Nanobody variants against Mini-ribonuclease 3 from Bacillota

Target sequence: MKSYIIDRDDVRMLSPLVLAFVGDAVYHLFIRTYLVSRHREPVNMLHNRATDYVKAAAQSDTIHSIYQILTEEEMGIVKRGRNAKSGTVPKHADVGEYRYATGFEALLGYLFLTKRHERLLQILKASIAHKVND

Starting nanobody, numbered sequentially like the target: EVQLVESGGGQVETGGSLRLSCQASGSTSSIDYMAWFRQRPGKEREFVATINIKTGRTTYGSSVKGRFTISRDNAKSTVYLQMNSLKPEDTAVYYCYAYSLDGNSWGQGTQVTVSS

All structures and binding effects below were computed, and none was measured.

1. The complex with the binder bearing Y99->S and N104->F, both in CDR3, was predicted to be tighter than the starting one. Y99 had rested against target H64 and Y67, whereas the small serine hydrogen-bonded to H64. Position 104 traded a hydrogen bond to target Y67 for contact with M75, a nonpolar partner suited to phenylalanine. Binder L101 also gained contact with target Y100. Neither change could be credited alone, and the pair became the baseline.

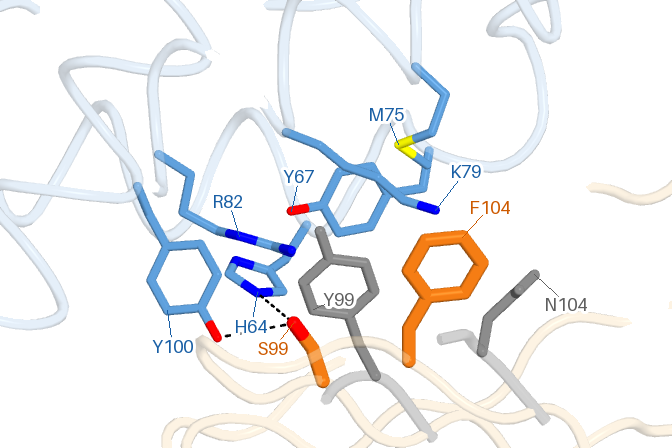
Y99->S and N104->F near target H64, Y67 and M75, with old side chains in gray, new ones in orange and target residues in blue. Here and below, any dashes link polar atoms that lie close in one sampled model; the description keeps to bonds found in a majority of the models.

2. With Y97->Q and S99->W in CDR3, predicted binding deteriorated sharply relative to the baseline. Binder Y97 had lain against target Y67, and S99 had hydrogen-bonded to H64. The variant could not be placed reliably on the target, so its contacts were unknown. Losing both an aromatic pairing and a polar bond was a possible cause.

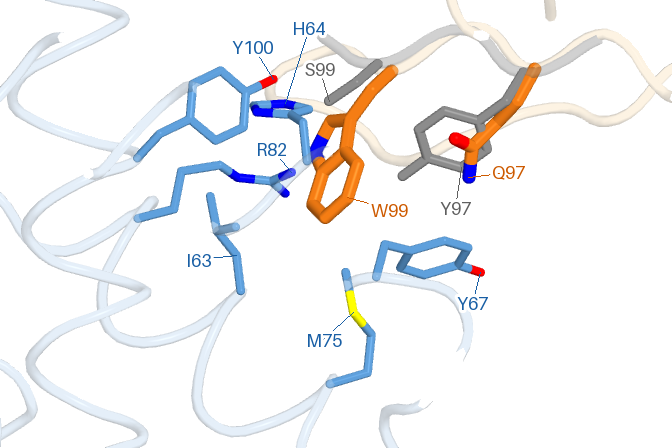
Y97->Q and S99->W with target H64, Y67 and Y100.

3. The binder with Y97->V and S99->K was predicted to underperform the baseline by a wide margin. No dependable binding arrangement emerged. Valine may have been too short to reach target Y67, and a long, charged lysine may have been a poor partner for H64.

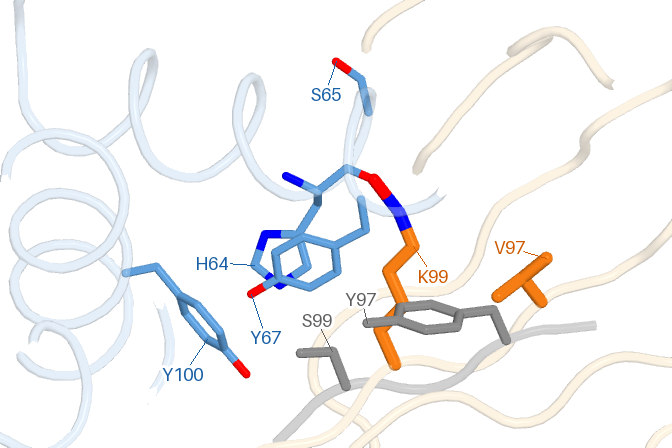
Y97->V and S99->K beside target H64, S65 and Y67.

4. Bottom line on R57->Y in CDR2 and S99->R in CDR3: much poorer predicted binding. Binder R57 had formed salt bridges with target D61 and E97, which a neutral tyrosine could not reproduce. Arginine at 99 also displaced the serine bonded to target H64. The variant's placement was too uncertain to show which mattered more.

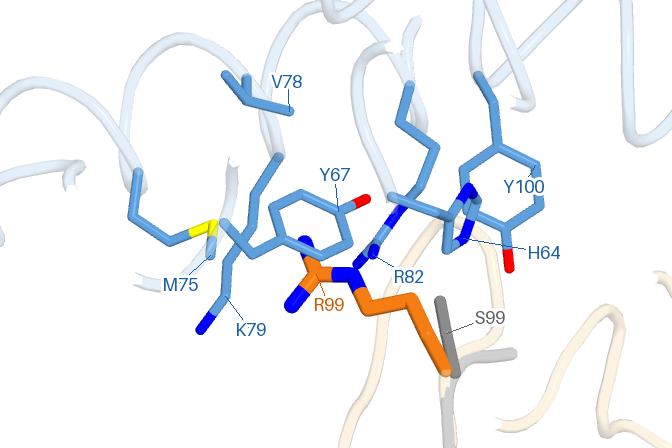
S99->R, overlaid on the baseline pose, near target H64, Y67 and R82.

5. The complex carrying binder changes R57->A and S99->T was expected to be far looser than the baseline, and no convincing pose was found. Threonine kept a hydroxyl at 99, while alanine removed the charge facing target D61 and E97. That made R57 the likelier source of the loss, although threonine's extra methyl group could not be excluded.

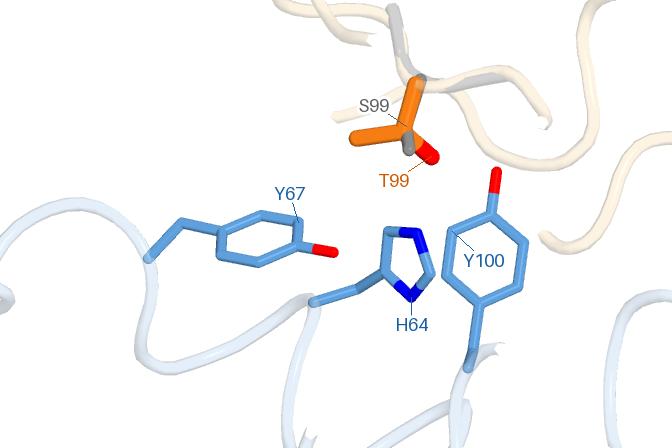
S99->T, overlaid on the baseline pose, with target H64, Y67 and Y100.

6. With Y97->F and D102->F in CDR3, predicted binding improved. Binder F97 lay against target Y67 as the tyrosine had, suggesting that this contact needed no hydroxyl. D102 had only grazed target R82, and F102 only grazed K79 and R82. Binder T50 and S99 gained packing on target H64 and Y100, respectively, while L101 lost its packing on R82 and its contacts with Y100. These shifts did not clearly explain the gain. The variant became the baseline.

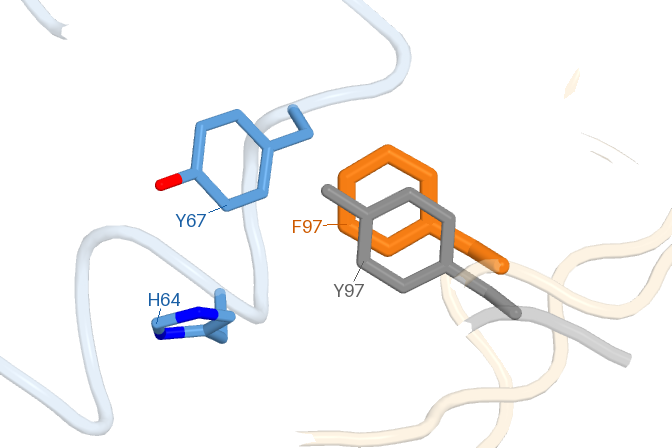
Y97->F beside target H64 and Y67.

7. The binder with Y33->P in CDR1, T55->P in CDR2 and L101->F in CDR3 was predicted to fall far short of the baseline. Y33 had hydrogen-bonded to target S60 and D61 and nestled against them, H64 and Y100. By comparison, T55 had only brushed target E97, and L101 had bonded to R82 through its backbone. With no reliable pose, loss of the tyrosine was the leading suspect, though either proline could also have distorted its loop.

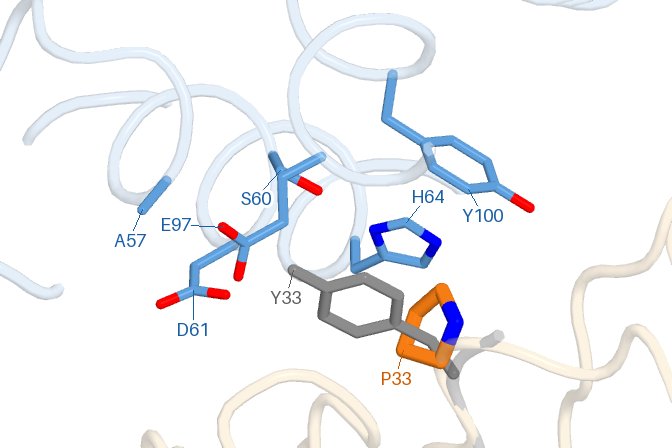
Y33->P, overlaid on the baseline pose, among target S60, D61, H64 and Y100.

8. Bottom line on Y33->P and R57->L: a large drop in predicted binding. Both original binder residues had engaged target D61, one by a hydrogen bond and the other by a salt bridge. Neither new side chain could do so, which may be why the variant found no credible position on the target.

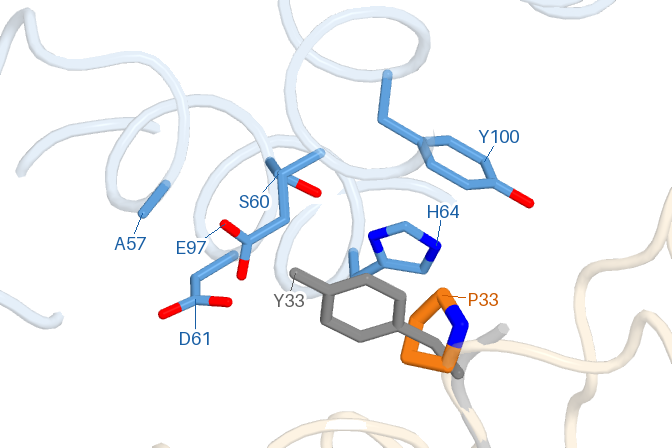
Y33->P, overlaid on the baseline pose, facing target S60, D61 and E97.

9. The complex with the binder bearing D32->L in CDR1 and S99->K in CDR3 was modelled as much looser than the baseline. D32 and S99 had both hydrogen-bonded to and packed against target Y100, and S99 had also bonded to H64. The new geometry was unresolved, but leucine's side chain could not hydrogen-bond, and lysine at 99 had already accompanied a loss in variant 3.

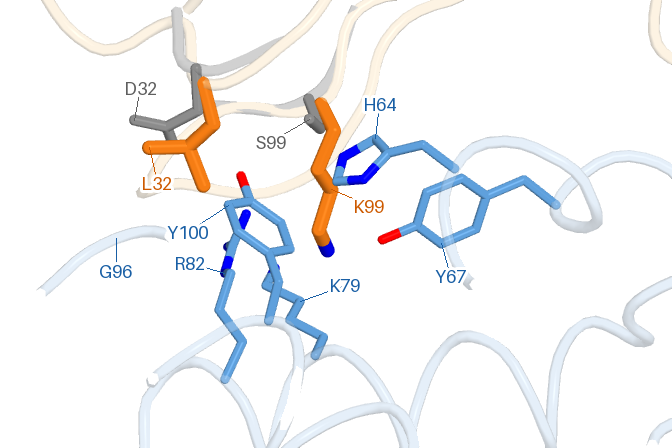
D32->L and S99->K, overlaid on the baseline pose, around target H64, R82 and Y100.

10. With D32->N and F104->L, predicted binding was essentially unchanged. Binder N32 kept the hydrogen bond and packing with target Y100, so that contact apparently needed no charge. F104 had by then been touching target Y67, M75 and K79, and leucine retained Y67 and M75, consistent with a hydrophobic site. Other contacts came and went, and the baseline stayed.

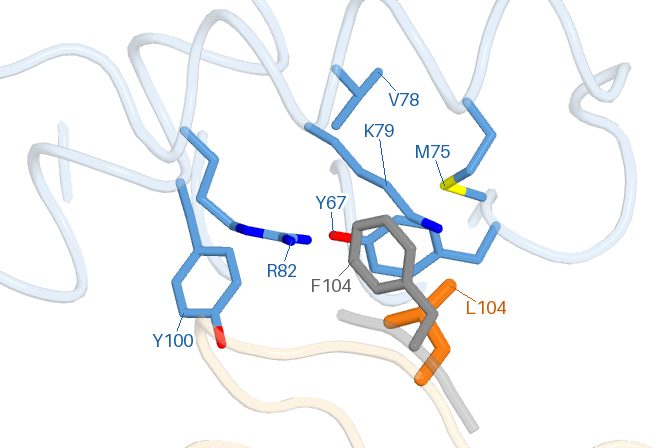
F104->L against target Y67, M75 and K79.

11. The binder with Y33->M and R57->M was predicted to underperform the baseline severely, and it had no trustworthy pose. Methionine supplied bulk but neither the hydroxyl for target S60 and D61 nor the charge for D61 and E97. Nonpolar packing alone seemed insufficient on this acidic patch.

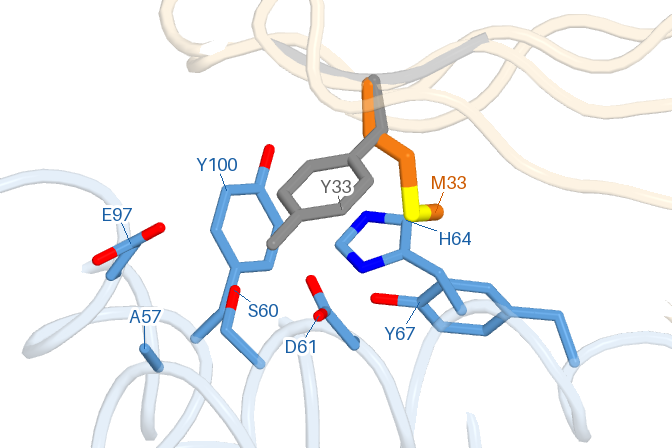
Y33->M, overlaid on the baseline pose, near target S60, D61 and H64.

12. Bottom line on D32->Y and R57->G: far weaker computed binding, with no well-defined arrangement. Glycine removed the side chain that had bridged target D61 and E97, and tyrosine put a large ring where aspartate had bonded to target Y100. Because R57 was lost too, the result said little about tyrosine at 32.

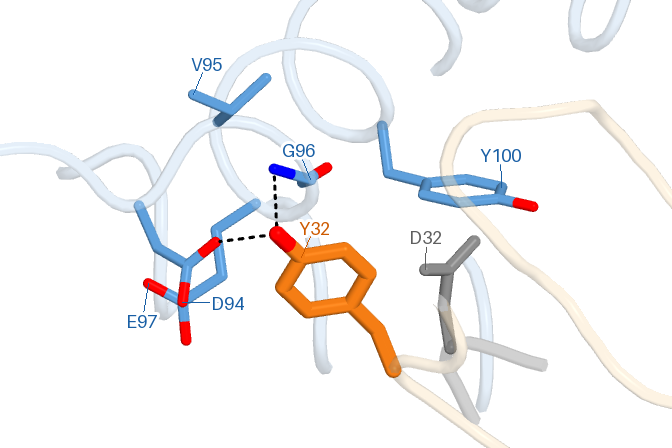
D32->Y beside target D94, E97 and Y100.

13. The complex with the binder bearing F97->R and S99->D was predicted to be about as tight as the baseline. Binder R97 still packed against target Y67 and added a hydrogen bond to the H64 backbone, so an aromatic ring was not essential. D99 touched target H64 but lacked the serine's hydrogen bonds to H64 and Y100. Binder L101 gained contacts while Y33, R45 and T50 lost some, perhaps evening things out. Neither change was kept.

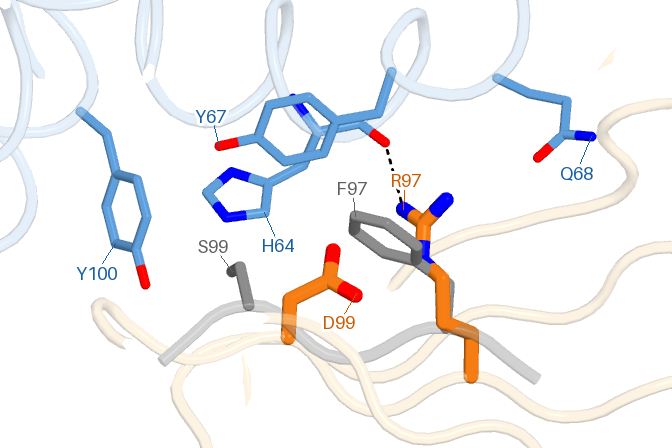
F97->R and S99->D with target H64, Y67 and Y100.

14. With S100->L and L101->E in CDR3, predicted binding stayed about level. Both original binder residues had hydrogen-bonded to target R82 through their backbones. E101 kept that bond without forming a salt bridge, whereas L100 only skimmed target R82 and Y100. These side chains seemed to matter little here, and the baseline stood.

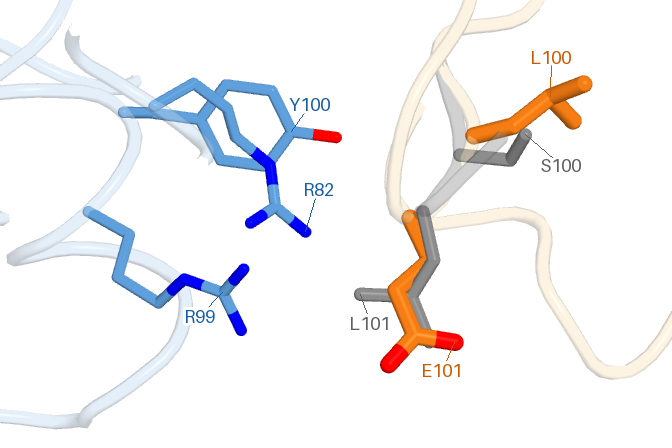
S100->L and L101->E near target R82, R99 and Y100.

15. The binder with T55->S, L101->P and F102->N was predicted to outbind the baseline. Position 55 went from grazing target E97 to making no lasting contact. P101 exchanged leucine's backbone bond to target R82 for packing on R82 and a backbone bond to N83. N102 made a backbone bond to target K79, which phenylalanine had only brushed. Binder S100 switched its backbone bond from target R82 to Y100, and binder D32 gained a salt bridge with R82. Proline may have stiffened CDR3 into a better-fitting shape, but no change was isolated. All three entered the baseline.

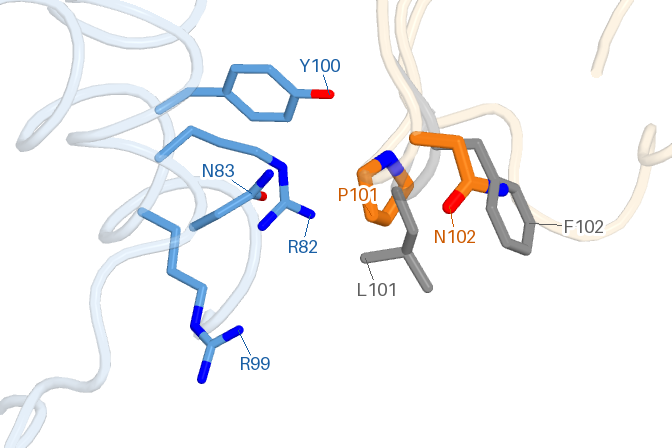
L101->P and F102->N beside target R82, N83 and Y100.

16. Bottom line on T59->D in CDR2 and F97->W in CDR3: much poorer predicted binding. Binder T59 had rested on target H130, and F97 on Y67. No reliable pose remained to explain the loss. Aspartate may have been repelled by nearby target D61, or the broad indole may have fitted badly beside Y67.

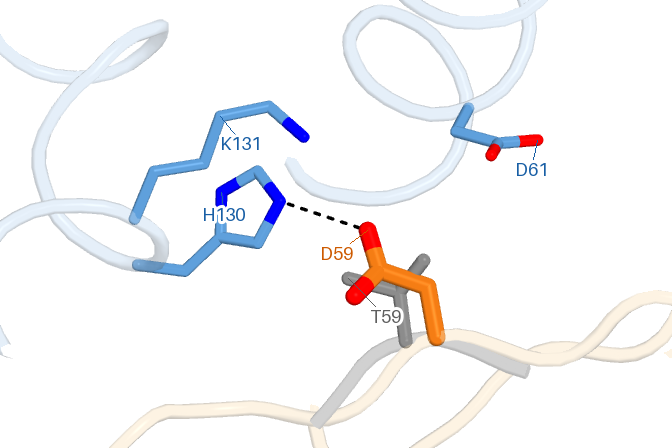
T59->D near target D61, H130 and K131.

17. The complex carrying binder changes D32->E and F104->Y was expected to be much the same in strength as the baseline. E32 preserved the salt bridge to target R82 and the contacts with Y100, and Y104 covered target Y67, M75 and K79 as phenylalanine had. The longer acid and the added hydroxyl were apparently tolerated, but neither was adopted.

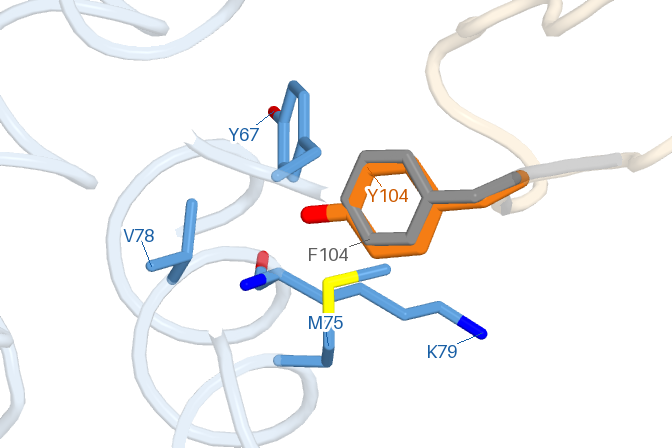
F104->Y against target Y67, M75 and K79.

18. With F97->Y, P101->L and F104->P, predicted binding deteriorated greatly. Binder Y97 still lay against target Y67. L101 returned to its backbone bond with target R82, giving up the proline's packing and its bond to N83, and binder D32 lost its salt bridge. P104 left target Y67 and M75 and only grazed K79. Since Y97 and L101 had served in earlier baselines, P104 was the likeliest cause, though the reversions may have contributed.

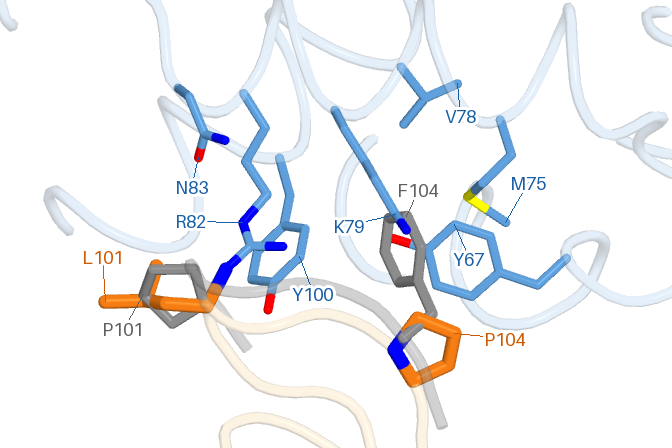
P101->L and F104->P among target Y67, M75, K79, R82 and N83.

Variant 15 was the best design overall and was predicted to bind far better than the start, with a confidently modelled interface. It carried T55->S, Y97->F, Y99->S, L101->P, D102->N and N104->F.

Final sequence: EVQLVESGGGQVETGGSLRLSCQASGSTSSIDYMAWFRQRPGKEREFVATINIKSGRTTYGSSVKGRFTISRDNAKSTVYLQMNSLKPEDTAVYYCFASSPNGFSWGQGTQVTVSS

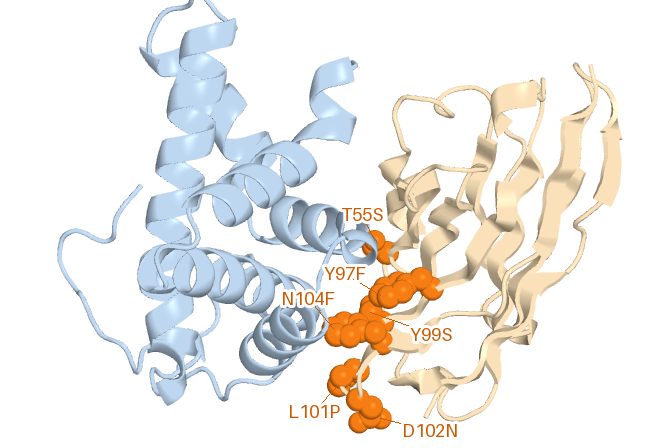
The final complex, with the target in pale blue, the binder in pale orange and side chains differing from the start as orange spheres.

The predictions favored keeping binder Y33, a hydrogen-bonding ring for target S60, D61 and H64, and binder R57, a positive charge for target D61 and E97. Every variant replacing either was predicted to bind far worse, though always alongside other changes. Binder K54 and K65, paired with target D94 and D134, were never varied. Binder position 32 suited a compact polar residue facing target Y100, with an acid also able to engage R82.

In CDR3, the predictions favored phenylalanine at 97 against target Y67, serine at 99 between target H64 and Y100, and a sizeable hydrophobic residue at 104 over target Y67 and M75. P101 and N102 accompanied the best fit along target K79, R82 and N83. The modelled losses argued against stripping polar groups from binder positions 32, 33 and 57. More tentatively, they argued against tryptophan or long basic residues at 99, tryptophan at 97, aspartate at 59 and proline at 104.